This site on a GRAM domain-containing protein from Lachnospiraceae posed a mixed chemical problem: hydrophobic side chains on its strands and helix lay among charged ones, and a nanobody had to cover the former without leaving the latter buried and unpaired.

Target sequence: MVTGRKDNIILKSQGTIERRSAWQIGHLYLTGNNLYFMQMNKCLFEIGLDRIIKICIIKKTWLLGCKVKQLCIDYHSVKGEQQIYLALAEPEKWVSIIKKTMALKLIERRGYNGAKPESPNDS

Starting nanobody: EVQLVESGGGLVQPGGSLRLSCVGSGRTLGDYSTGWYRQAPGQEPEFLARIFPDGKAYYADSVKGRFTISRDLAKSTVYLQMDYLKPEDTAVYYCNAYDVLIDDSAWGQGTQVTVSS

Modelled complex:
Amino acid sequence: MVTGRKDNIILKSQGTIERRSAWQIGHLYLTGNNLYFMQMNKCLFEIGLDRIIKICIIKKTWLLGCKVKQLCIDYHSVKGEQQIYLALAEPEKWVSIIKKTMALKLIERRGYNGAKPESPNDS
Amino acid sequence: EVQLVESGGGLVQPGGSLRLSCVGSGRTLGDYSTGWYRQAPGQEPEFLARIFPDGKAYYADSVKGRFTISRDLAKSTVYLQMDYLKPEDTAVYYCNAYDVLIDDSAWGQGTQVTVSS
């Protein structure tokens, strides 16, 4: 499944990441299942929403000493545990909508599995 | 807020096995991802394994095939089964848990594992 091409985009913003000691400008996209960052036609990273470990907002000193809020995400990928930092407008809005999307996905899954199998005996 | 307590550590001979437990209280662990880490003196902490709310588990290459993470949600417990233990597995073992939706997280205080003749 190529990022964003078949899935409905819930939120999109221009943003900046640091990779290999350079700042890279691109666009962050949120769908019902993932979060991905595109520079031109290249996907620089993709995060499954169900593999996010931690989300927070930090303040980091940027060029000319300005402090910039950045979205920080810890997640698991095929390369193991990873961490990314994204400078973008309205990071609190992004956190809120990502969490809302995660919560809706969880509710949908519970609706499909509302009848729990009779028990594993777990004692 | 969730609280975590590890147990099951101890002294074991090379080639032996131990099962560690991470017991959560205050909240159930079903909506948390729970991970195991270890730290030997003078070393950086090392990721070992993590289990996500959907039951999918992941392992560091260094322990894949020897360690198994599992959980029993009715007992609010996540386990780390450690087999074929080696002296280099000697460390303090920690569990953590994180629920992204409510921003709740915790670390346990750790349990010592020593692998020695």

All structures and outcomes here were computed, and none was tested experimentally. Numbering is sequential along each chain, not by antibody convention. Each round changed the parent, the best nanobody so far.

## Round 1: Arg50 and Tyr98

Arg50→Tyr in CDR2 with Tyr98→Phe in CDR3 ranked far lower than the starting parent. Arg50 had paired with target Glu81, and Tyr98 had rested on target Ile53 and Lys54. The variant could not be placed reliably, perhaps because tyrosine cannot replace the salt bridge.

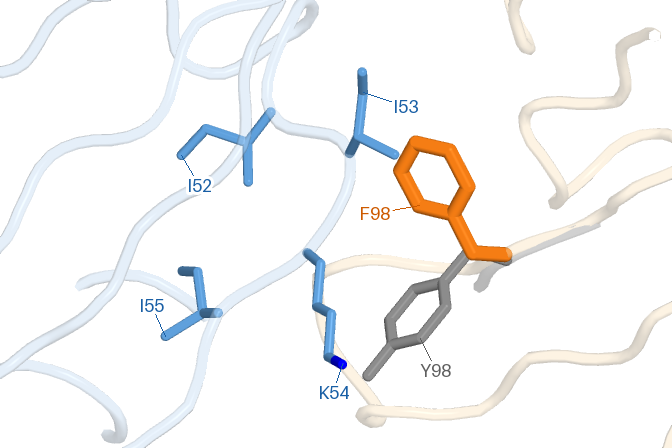
Tyr98→Phe laid onto the parent's pose, with the old side chain gray, the new orange, and target Ile52 to Ile55 blue. Dashes in these pictures mark polar contacts in a single prediction; only those that persist from model to model count as bonds in the text.

## Round 2: Arg50 and Leu101

Arg50→Lys with Leu101→Ile in CDR3 ranked lower. The shorter lysine scarcely reached target Glu81, which also lost its contacts with framework Tyr37 and Phe47, so charge alone seemed insufficient. Ile101 traded Lys99 for Leu106 along the target helix.

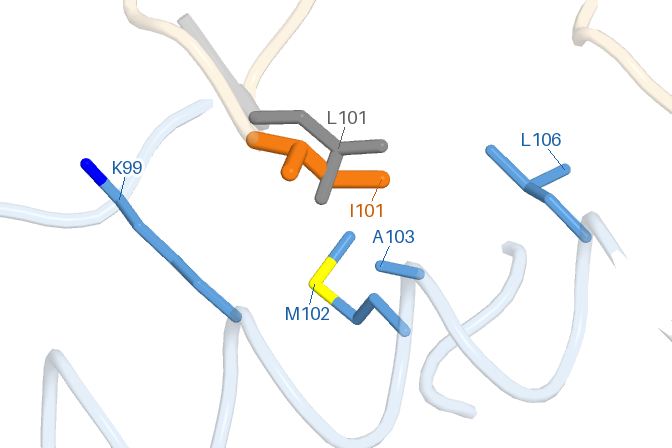
Leu101→Ile beside target Lys99, Met102, Ala103 and Leu106.

## Round 3: Pro53 and Tyr98

Pro53→Ile in CDR2 with Tyr98→His ranked higher and became the parent. Proline had only grazed target Arg109, whereas isoleucine lay against target Leu106. His98 kept the tyrosine's partners. The added hydrophobic contact was a plausible cause, though neither change was tested alone.

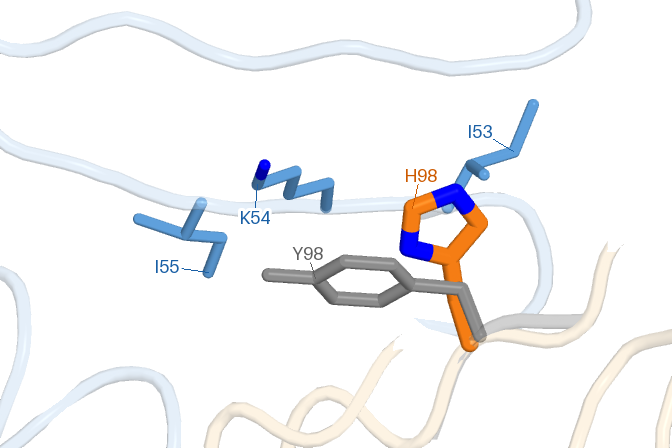
Tyr98→His beside target Ile53, Lys54 and Ile55.

## Round 4: Asp54 and Asp103

With Asp54→Trp in CDR2 and Asp103→Glu in CDR3, the design ranked far lower. The aspartates had formed salt bridges with target Arg51 and Lys99, respectively. No dependable pose emerged; losing the Arg51 pairing may have outweighed any relief from repulsion by target Asp50.

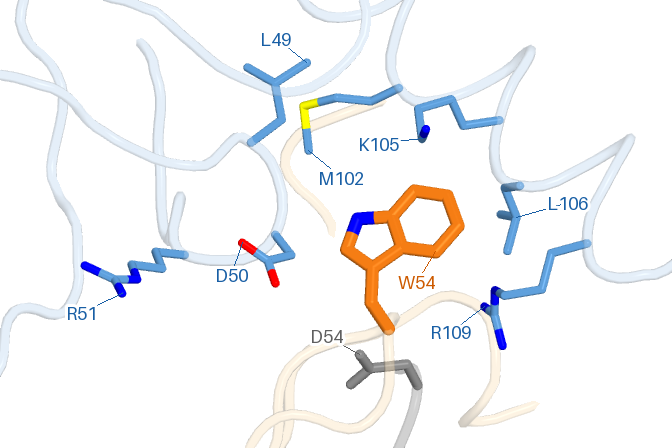
Asp54→Trp with target Asp50, Arg51 and Leu106.

## Round 5: His98 and Leu101

His98→Leu with Leu101→Phe ranked far lower. His98 had touched target Ile53 and Lys54, and Leu101 target Lys99 and Ala103. The new side chains may have fitted poorly, but the pose was too uncertain to tell.

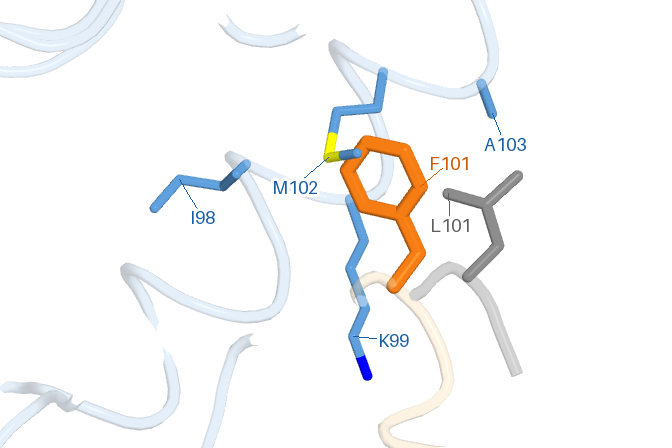
Leu101→Phe laid onto the parent's pose, near target Lys99, Met102 and Ala103.

## Round 6: His98 and Asp103

Combining His98→Tyr with Asp103→Ser gave a lower rank. The restored tyrosine met the same target residues as histidine, while Ser103 reduced the salt bridge with target Lys99 to a hydrogen bond. Lost charge pairing may have mattered more than Leu101's added contact with target Met102.

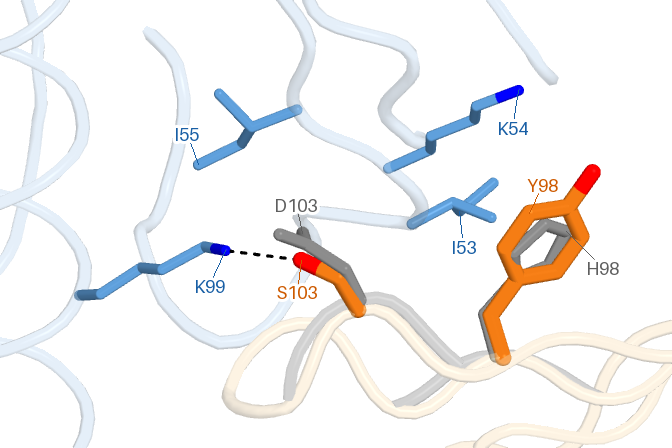
His98→Tyr and Asp103→Ser with target Ile53, Lys54, Ile55 and Lys99.

## Round 7: Gly55 and Tyr58

Gly55→Val and Tyr58→Trp, both in CDR2, ranked far lower. Tryptophan still lay against target Arg51 and His76 but lacked tyrosine's hydrogen bond to Arg51. Position 55 made no lasting target contact either way, although valine may have strained the loop.

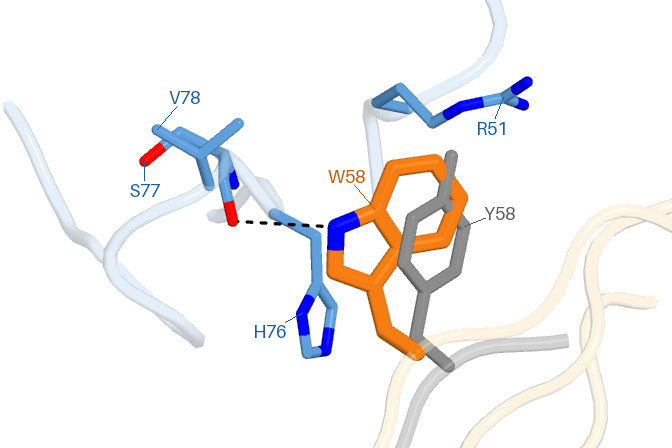
Tyr58→Trp beside target Arg51 and His76.

## Round 8: Ser33 and Leu101

Ser33→Ala in CDR1 with Leu101→Arg ranked lower. Alanine gave up a faint contact with target Ile53. Arg101 left target Lys99, possibly repelled, and reached Met102 and Leu106 on that helix. The nanobody shifted, losing its own Ile53's contact with target Leu106 and Val100's backbone hydrogen bond to target Lys99.

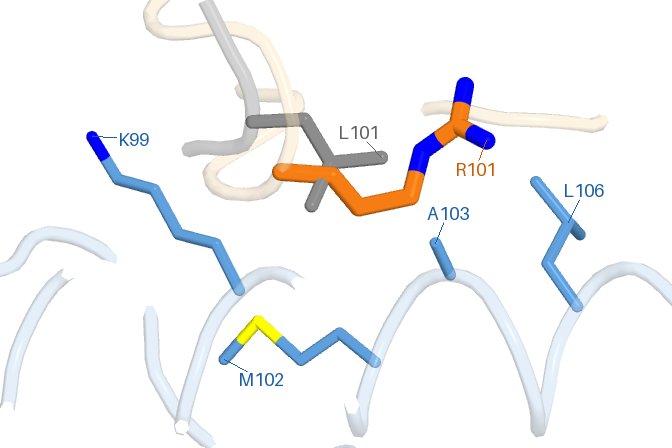
Leu101→Arg beside target Lys99, Met102, Ala103 and Leu106.

## Round 9: Phe52 and Tyr59

The CDR2 pair Phe52→Lys and Tyr59→Glu ranked far lower, with no reliable placement. Phe52 had nestled among target Arg51, Ile53 and His76, while Tyr59 had no consistent partner. Replacing a ring with a positive charge beside an arginine seemed the likelier problem.

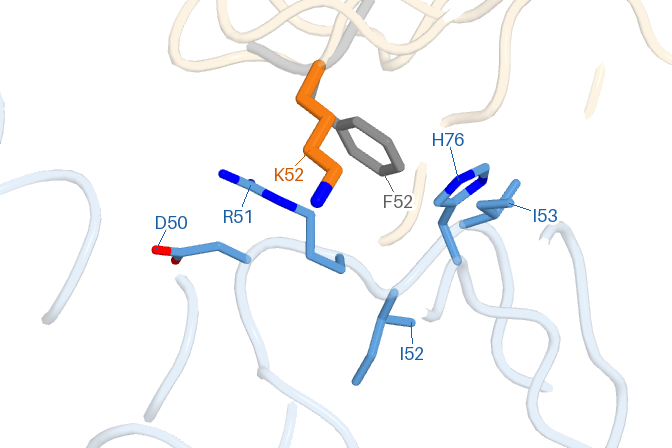
Phe52→Lys laid onto the parent's pose, near target Arg51, Ile53 and His76.

## Round 10: Asp54 and Tyr59

Asp54→Glu with Tyr59→Arg ranked far lower and left the pose unresolved. Glutamate kept the charge, but its length may have upset the balance between target Arg51 and Asp50. An indirect effect from position 59 was also possible.

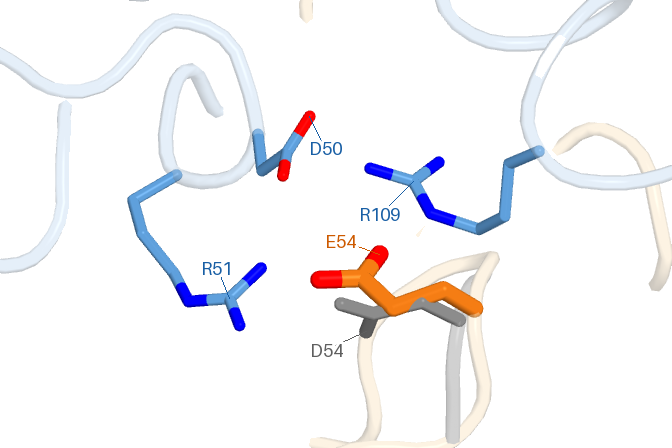
Asp54→Glu laid onto the parent's pose, near target Asp50, Arg51 and Arg109.

## Round 11: Gly55 and Ser105

A far lower rank followed Gly55→Thr with Ser105→Asp in CDR3. Neither original residue had held a steady target contact, and the variant had no trustworthy pose, so contacts did not explain the drop.

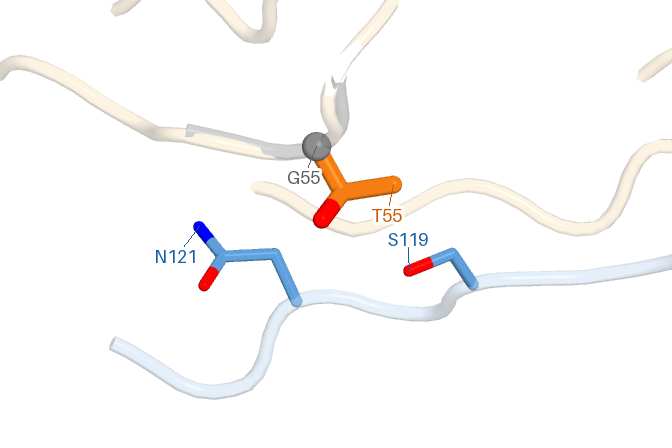
Gly55→Thr laid onto the parent's pose, with target Ser119 and Asn121.

## Round 12: Gly30 and Asp99

Gly30→Tyr in CDR1 with Asp99→Asn in CDR3 ranked higher, and both were carried forward. Where glycine had brushed target Arg110, tyrosine lay against it and formed hydrogen bonds, including through the backbone. Position 99 stayed without a stable partner. Engaging Arg110 probably outweighed the loss of Val100's backbone hydrogen bond to target Lys99, though Asn99 may have contributed.

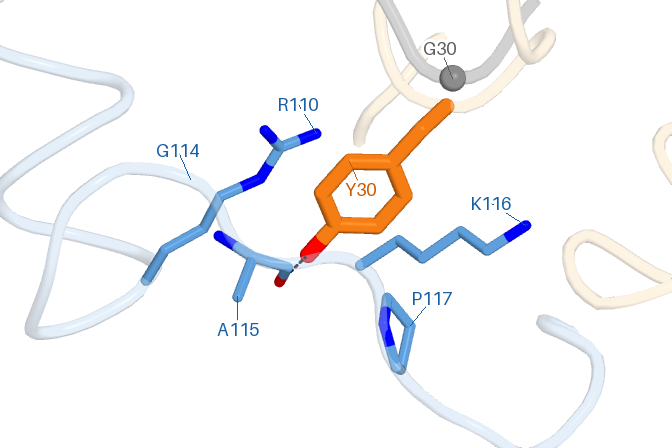
Gly30→Tyr beside target Arg110 and Pro117.

## Round 13: Gly55 and Tyr58

Against this parent, Gly55→Ser with Tyr58→Gln ranked far lower. Gln58 hydrogen-bonded to the backbone of target Ser77, abandoning the ring's contacts with target Arg51 and His76, while Ser55 found no partner. The pose moved, separating Phe47 from target Glu81 and suggesting that Tyr58 had helped orient the nanobody.

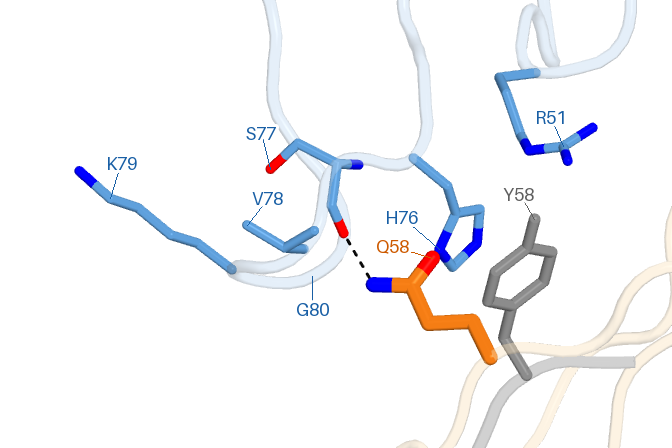
Tyr58→Gln beside target Arg51, His76 and Ser77.

## Round 14: Ser33 and Val100

Ser33→Thr with Val100→Phe in CDR3 ranked higher, giving a new parent. Threonine, with its extra methyl, settled against target Ile53. Phe100 kept valine's contacts with target Ile52, Ile55 and Met102, exchanging target Ile53 for Lys54 and Lys99. Fuller packing between strand and helix plausibly helped, although His98 lost target Lys54 and Tyr30 lost its backbone hydrogen bond.

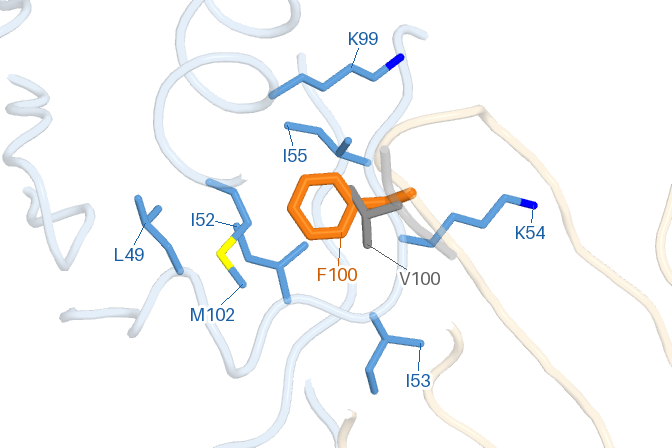
Val100→Phe among target Ile52, Lys54, Ile55, Lys99 and Met102.

## Round 15: Arg50 and Phe52

Arg50→Leu with Phe52→Trp ranked far lower and could not be positioned with confidence. Leucine removed the charge that paired with target Glu81, and tryptophan may have been too bulky between target Arg51, Ile53 and His76.

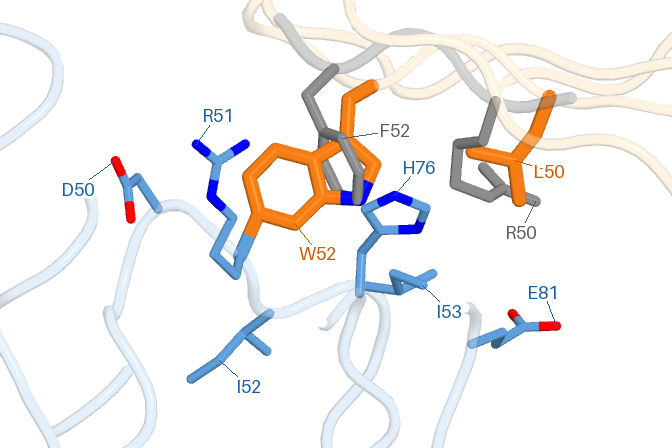
Arg50→Leu and Phe52→Trp with target Arg51, Ile53, His76 and Glu81.

## Round 16: Phe52 and Phe100

The variant carrying Phe52→Ser and Phe100→Ile ranked far lower. Serine lost the ring's contacts, the pose shifted, and Asp54's salt bridge with target Arg51 broke. Ile100 regained the backbone hydrogen bond to target Lys99 but lost target Ile52. That bond apparently could not make up for the missing aromatic packing.

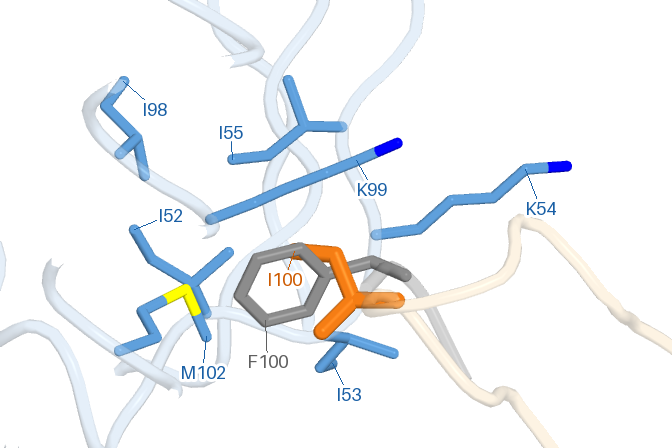
Phe100→Ile among target Ile52, Lys54, Ile55, Lys99 and Met102.

## Round 17: Ile51 and Tyr58

Ile51→Asn with Tyr58→Glu, both in CDR2, ranked far lower. Glu58 formed a salt bridge with target Arg51 but lost the ring's packing, and the nanobody moved, drawing Thr33 and Arg50 off target Ile53. Position 51 had no persistent target contact, though asparagine may have disturbed the nanobody's own packing.

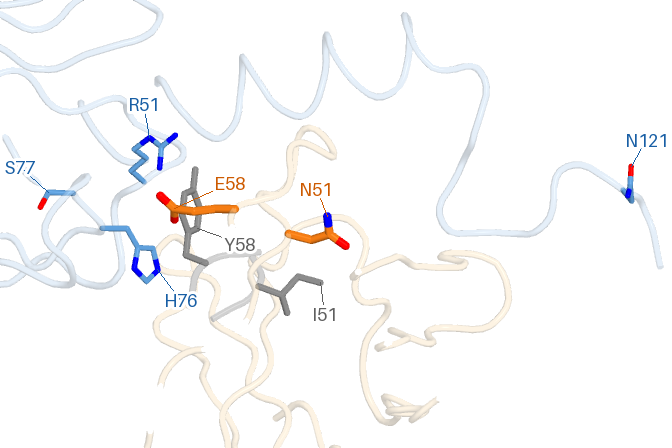
Ile51→Asn and Tyr58→Glu with target Arg51, His76, Ser77 and Asn121.

## What the target asked of a binder

The round 14 design was the best overall, ranking far higher than the start, with a confidently predicted interface. It carried Gly30→Tyr, Ser33→Thr, Pro53→Ile, Tyr98→His, Asp99→Asn and Val100→Phe.

Final nanobody: EVQLVESGGGLVQPGGSLRLSCVGSGRTLYDYTTGWYRQAPGQEPEFLARIFIDGKAYYADSVKGRFTISRDLAKSTVYLQMDYLKPEDTAVYYCNAHNFLIDDSAWGQGTQVTVSS

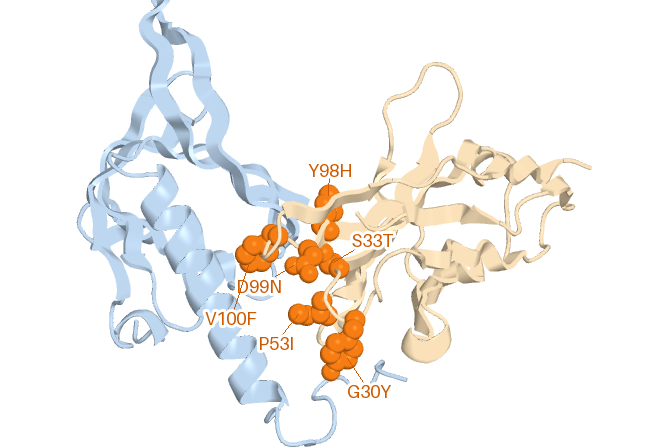
The final complex, with the target pale blue, the nanobody pale orange and side chains differing from the start as orange spheres.

The predictions favored hydrophobic coverage: nanobody Phe100 between the target's strand and helix, nanobody Leu101 and Ile53 along that helix, and Thr33 and His98 on target Ile53. They also favored aromatic rings against arginines, with Phe52 and Tyr58 at target Arg51 and Tyr30 at target Arg110.

Around these lay complementary charges: nanobody Arg50, Asp54, Asp103, Asp31 and framework Arg71 paired with target Glu81, Arg51, Lys99, Arg110 and Asp122, respectively.

Because changes came in pairs, individual preferences remained inferences. Still, the predictions argued against replacing nanobody Arg50, Phe52, Asp54, Tyr58, Leu101 or Asp103, even conservatively, and against disturbing Gly55 or Tyr59 despite their lack of steady contacts. They favored adding packing while keeping the existing rings and salt bridges in place.